# Designing a nanobody against ribosomal protein L7ae

The binder covered a largely helical surface of 50S ribosomal protein L7ae from Bacillaceae. This surface ran along the helix near the target's N-terminus, where polar and positively charged side chains lay among leucines, and spread onto neighboring helices.

Target sequence: MTQKQLNLLGLMQRAGRLTTGEELVVKSVQSGKAAAVVLAEDAGDAVKKKVTDKCRYYNVPVVQAGSREDLGAAVGKEMRVTLAILDEGFAKAFLKLSEGQESS

Starting nanobody (VHH): QVQLQESGGGSVQAGGSLRLSCVASGSSFSNLDFDWYRQAPGKQRELVAGIIGDDITAYGDFVKGRFTISRDNAKNTVYLQMDSLKPEDTAVYYCAAKDSSRVNDQMGYWGHGTQVTVSS

Residues were numbered sequentially along each chain, without an antibody numbering scheme. All structures and effects on binding were computed, and none was tested by experiment.

In the starting model, the binder's D33, K98 and S100 backbone hydrogen-bonded to target N7, while its D35 and D61 formed salt bridges with target R14 and R17, respectively. Framework residue L47 and the CDR2 loop covered hydrophobic target residues, including L8, L11, F90 and L97. Each variant was built from and compared with the best design so far, called the reference.

## 1. D35E/G50Y

The binder's D35, in CDR1, formed the salt bridge with target R14, and G50, in CDR2, only grazed target L11. This variant was predicted to bind far more weakly, and the starting design remained the reference.

The model found no reliable binding arrangement, so new contacts could not be read. Glutamate kept the charge but added length, while tyrosine put a large ring where there had been no side chain. Either could have crowded the interface.

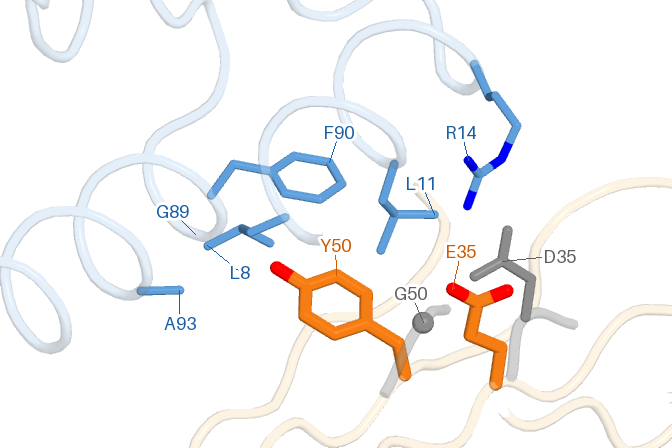
G50Y and D35E near target L11, R14 and F90, with old side chains in gray, new ones in orange and target residues in blue. Dashes in these pictures mark polar contacts in a single prediction; the text goes by what most predictions agree on, which may be fewer bonds.

## 2. I52V/D105Q

In CDR2, I52 lay against target K4, N7 and L8; in CDR3, D105 rested on target Q13. Together the swaps were predicted to boost binding, and the variant became the reference.

The smaller V52 contacted N7 and L11. Q105 packed against target L6 and G10, hydrogen-bonded to N7 and made a backbone hydrogen bond with R14, although binder V103 lost its contact with target A73. Glutamine's longer, neutral side chain probably fitted along the helix better than aspartate, but valine may have contributed too.

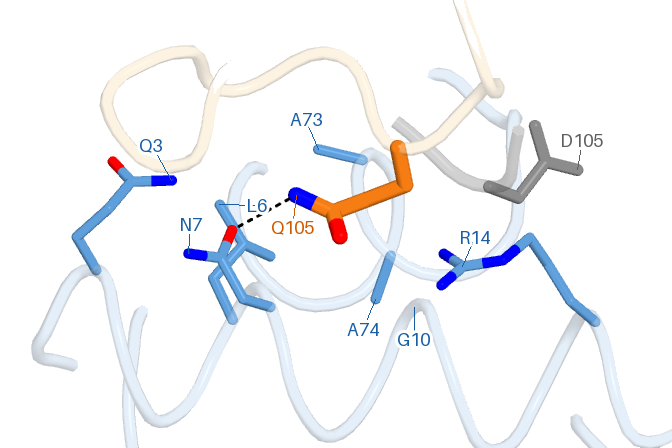
D105Q among target L6, N7, G10 and R14.

## 3. R102L/Q105M

Both swaps fell in CDR3, where R102 made a backbone hydrogen bond with target Q3 and Q105 engaged L6, N7, G10 and R14. The pair was expected to reduce affinity and was dropped.

L102 only brushed Q3 and N7, and M105 shifted toward target Q13, V75 and G76. Binder S100 gained a backbone hydrogen bond with Q3, and V103 regained A73. These gains apparently did not make up for the lost polar contacts, including the bond to N7 from an amide that methionine lacked.

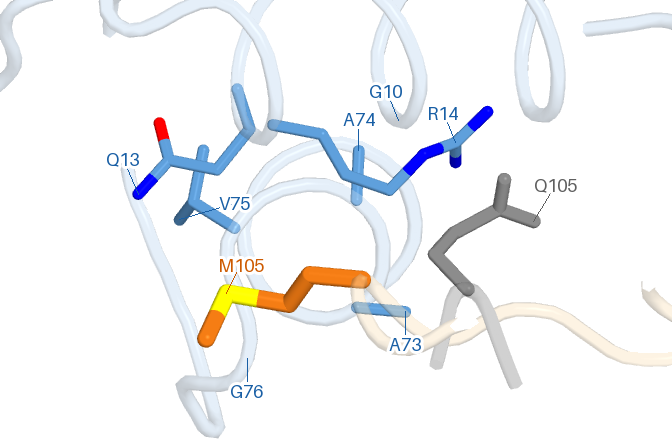
Q105M near target Q13, R14, V75 and G76.

## 4. D35Y/S100V

D35 paired with target R14, while S100, in CDR3, hydrogen-bonded through the backbone to target N7. By the model, this variant was much less likely to bind, so neither swap was kept.

No dependable complex emerged. Tyrosine removed the charge opposite R14 and added bulk, and the branched valine may have strained the loop beside N7. Their effects could not be separated.

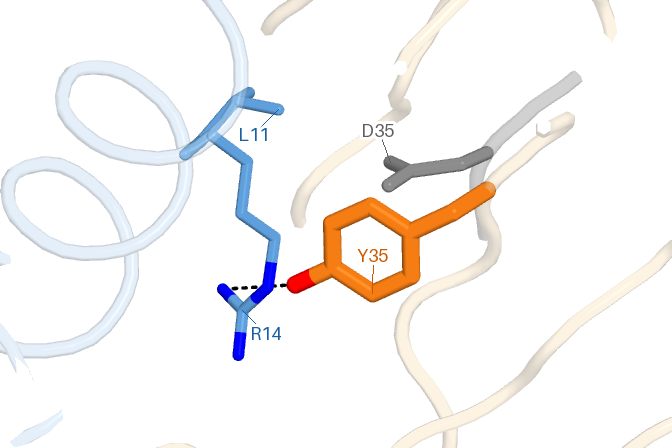
D35Y beside target L11 and R14.

## 5. Q105N/M107P

Q105 lay along the target's first helix, bonding to N7 and R14, and M107, also in CDR3, packed against R14. Binding was predicted to diminish, leaving the reference unchanged.

N105 lost glutamine's contacts and instead hydrogen-bonded to the backbone of target V75, while P107 scarcely reached R14. Asparagine offered the same amide on a side chain one carbon shorter, suggesting that reach mattered, though reduced packing on R14 was an equally plausible cause.

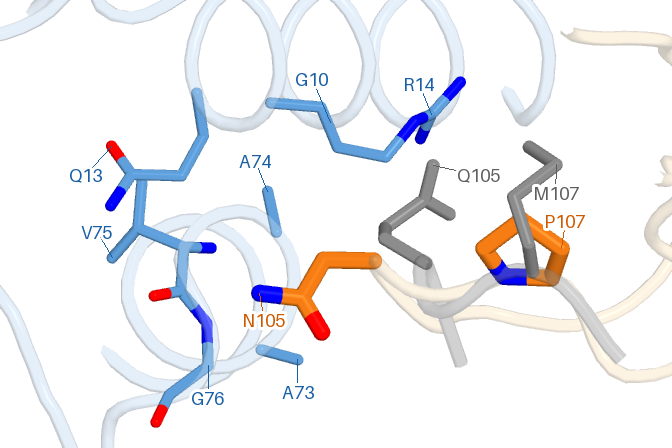
Q105N and M107P near target R14, A74 and V75.

## 6. A58K/Y59F

In CDR2, A58 sat against target L11 and F90, and Y59 had only marginal contact with target R17. The swaps were predicted to be strongly deleterious and were discarded.

The model could not place this binder with confidence. A long, charged lysine seemed poorly suited to the hydrophobic spot that had held a methyl group, especially with target R14 nearby. Removing the tyrosine hydroxyl looked milder, but was not tested alone.

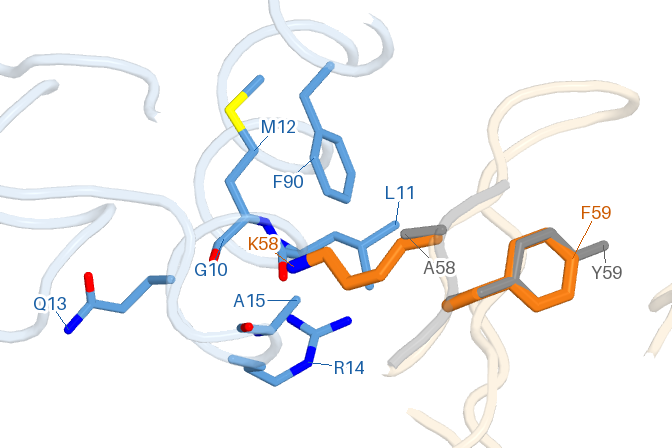
A58K and Y59F, laid onto the reference pose, near target L11, R14 and F90.

## 7. S101R/V103K

Within CDR3, S101 lightly touched target Q3 and V103 packed against target L6. The variant was expected to enhance affinity and took over as the reference.

R101 still made little contact with Q3. K103 preserved the packing on L6 and added a salt bridge with target D70. Lysine's hydrocarbon stem and charged tip suited this pairing of a leucine and an acid, making it the likelier contributor, although the swaps were not separated.

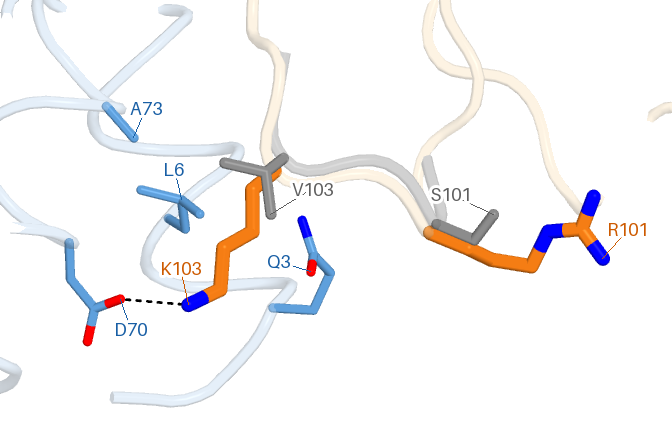
V103K and S101R near target Q3, L6 and D70.

## 8. I51L/V52Q

I51, in CDR2, had no consistent contact with the target, whereas its neighbor V52 touched N7 and L11. The predicted effect was neutral, and the reference stayed.

L51 likewise made no lasting contact. Q52 packed against N7 and L8 and hydrogen-bonded to the backbone of target K4 and L8. The new bonds may merely have offset the lost L11 contact and the cost of taking an amide out of water.

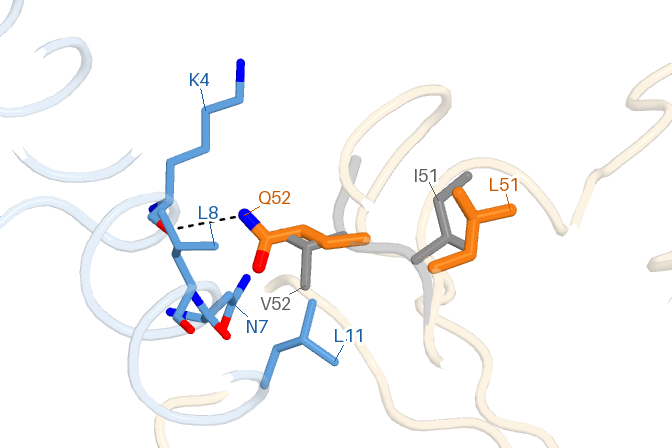
V52Q and I51L near target K4, N7, L8 and L11.

## 9. Q105N/M107P

This pair returned on the reference carrying R101 and K103. Here Q105 touched target A74 as well as L6, G10, N7 and R14, and M107 still rested on R14. The variant was predicted to bind more weakly and was set aside.

N105 kept the backbone bond with R14, packed on A74 and bonded to its backbone, but lost L6, N7 and G10. P107 again offered R14 little. The repeat supported a benefit from longer side chains here without showing which position mattered more.

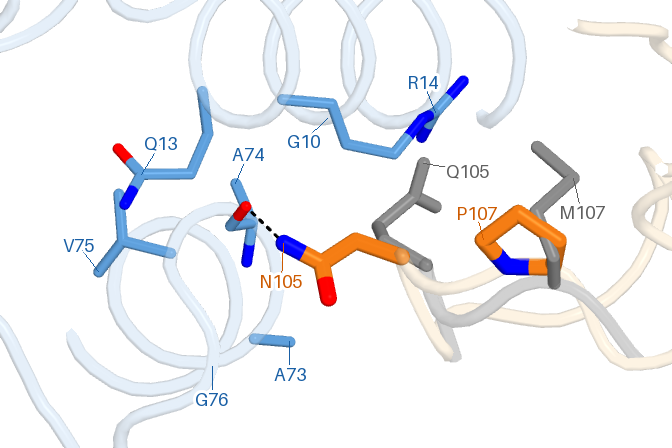
Q105N and M107P beside target G10, R14 and A74.

## 10. G50N/Q105H

G50 lay just within reach of target L11, and Q105 bridged the target's first helix and A74. A steep reduction in affinity was expected, so the reference was retained.

No trustworthy pose was obtained. Both variants that gave position 50 a side chain had ended this way, hinting at a lack of room near L11. Each carried a second swap, however, and histidine's rigid ring may not have reproduced glutamine's fit.

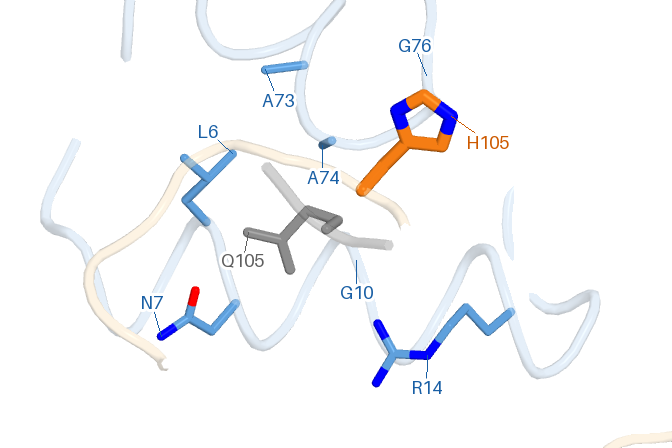
Q105H, laid onto the reference pose, among target L6, N7, G10, R14 and A74.

## 11. S100Y/K103L

S100 made its backbone bond with target N7, and K103 contacted target L6 and D70. These swaps were predicted to diminish binding sharply and were not carried forward.

Y100 kept the bond to N7, but L103 lost the salt bridge and only skimmed Q3 and L6. Elsewhere, binder V52 and A58 left L11, and Y59 lost a backbone bond with R17. Binder L47 and I56 gained packing on L11 and L97, respectively, while D61 approached the like-charged target D87. Losing the lysine or accommodating the ring may have shifted the whole interface.

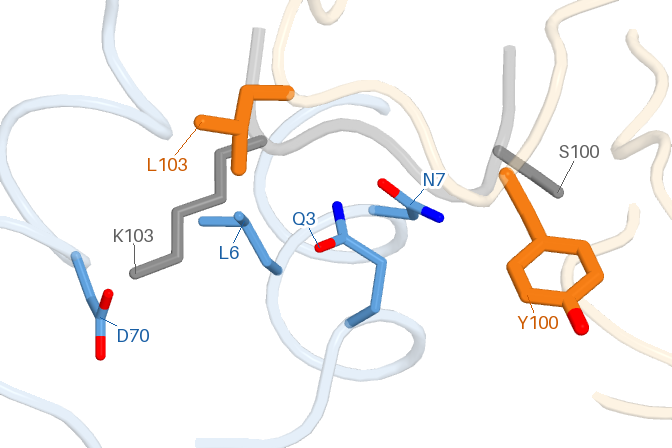
K103L and S100Y near target Q3, L6, N7 and D70.

## 12. I56Y/R102L

In this reference, I56 of CDR2 made only glancing contact with target K4, L8 and L11, and R102 bonded through the backbone to target Q3. The variant was predicted to bind more tightly and became the new reference.

Y56 packed against target K4, L8, A93 and L97, while L102 preserved the bond with Q3. The aromatic ring probably filled a largely hydrophobic patch between helices that isoleucine had covered poorly. R102L had now appeared in both a gain and a loss, leaving its own effect uncertain.

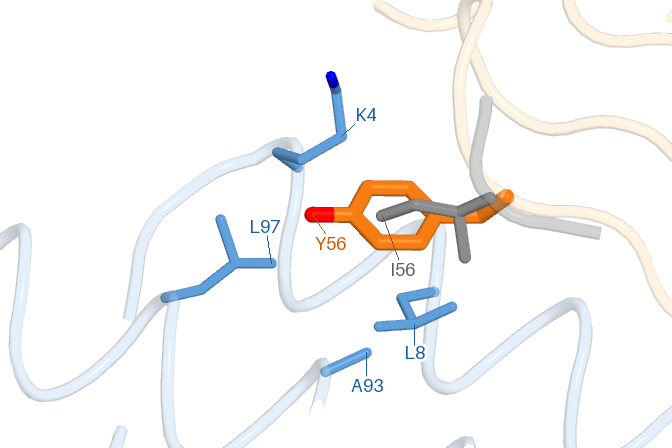
I56Y against target K4, L8, A93 and L97.

## 13. L102G/M107Y

L102 held the backbone bond with target Q3, and M107 lay against target R14. The model made this variant far less likely to bind, and it was dropped.

G102 kept its bond, and Y107 both packed on R14 and hydrogen-bonded to it, so the contacts did not explain the result. Glycine may have loosened CDR3, or tyrosine may have fitted the loop poorly.

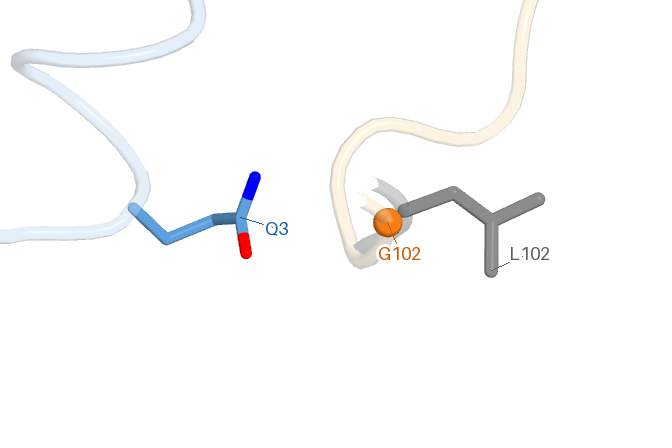
L102G beside target Q3.

## 14. D35L/S100Y

D35 supplied the salt bridge to target R14, and S100 now made backbone bonds with both Q3 and N7. The predicted effect was severely deleterious, and the reference stood.

The binder adopted a different pose, with L35 against target F90 and Y100 against N7, without the old bonds. Every variant replacing D35 had fared much worse, consistent with a need for a short acid opposite R14. None isolated that position, though, and S100Y had already accompanied a large predicted loss.

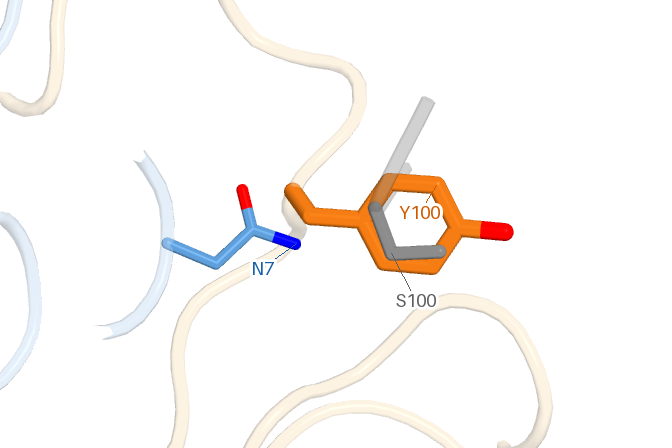
S100Y beside target N7.

## 15. Y59P/S100G

Both old residues made backbone hydrogen bonds, Y59 with target R17 and S100 with target Q3 and N7. Affinity was expected to fall, so the swaps were not kept.

P59 had no stable target contact, and G100 retained only the bond with N7. Proline's constrained backbone, which lacked an amide hydrogen, and glycine's flexibility could each have disturbed the local geometry.

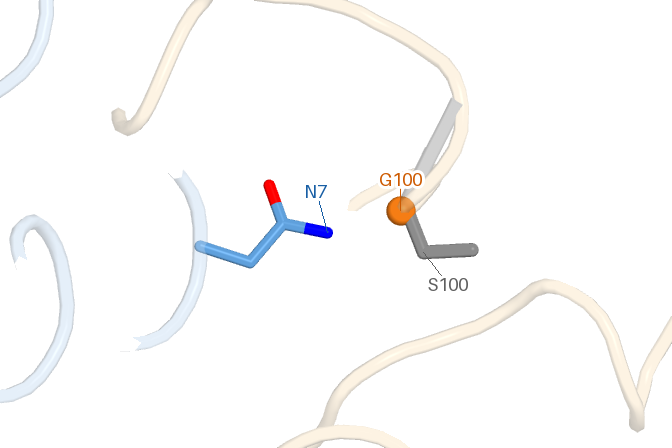
S100G next to target N7.

## 16. Y59T/S100P

The same positions changed again, with Y59 bonded to target R17 and S100 to target Q3 and N7. Weaker binding was predicted, and the reference remained in place.

T59 and P100 preserved those backbone bonds, but binder D33 lost its hydrogen bond to N7. Proline may have subtly rearranged the groups around N7, although a cost from losing the tyrosine ring could not be excluded.

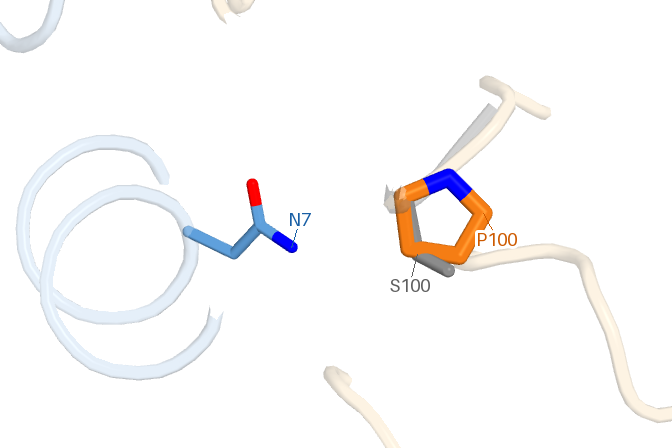
S100P next to target N7.

## The resulting design

Variant 12 was the best overall, carrying I52V/I56Y/S101R/R102L/V103K/D105Q relative to the start. It was predicted to bind far more tightly than the starting nanobody, with a confidently modeled interface.

Final sequence: QVQLQESGGGSVQAGGSLRLSCVASGSSFSNLDFDWYRQAPGKQRELVAGIVGDDYTAYGDFVKGRFTISRDNAKNTVYLQMDSLKPEDTAVYYCAAKDSRLKNQQMGYWGHGTQVTVSS

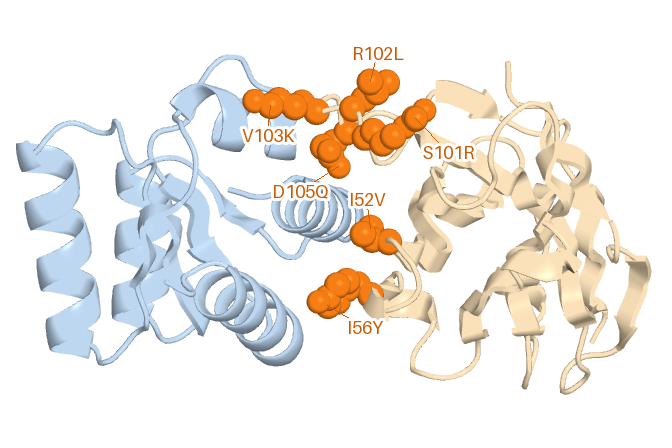
The final complex, with the target in pale blue, the binder in pale orange and side chains differing from the start as orange spheres.

## What the predictions favored on this target

Because swaps came in pairs, preferences at single positions remained inferences. The predictions favored polar partners along the target's first helix. Binder D33, K98, Q105 and the S100 backbone surrounded target N7, and glutamine at 105 also reached L6, G10 and A74. Target R14 was best served by the short acid D35 and the flexible M107. Binder D61 paired with target R17, and a lysine at 103 spanned target L6 and D70.

On the hydrophobic side, the models favored small binder residues near target L11 and F90, namely G50, V52 and A58, though glutamine appeared tolerable at 52. A large aromatic at 56 suited the patch formed by target L8, A93 and L97.

The predictions argued against replacing D35, adding bulk at 50 or 100, placing a long positive side chain at 58, removing the charge at 103, or shortening Q105 or removing its amide. Variants introducing glycine or proline into CDR3 were all predicted to bind more weakly, even when the swapped residues kept their backbone bonds.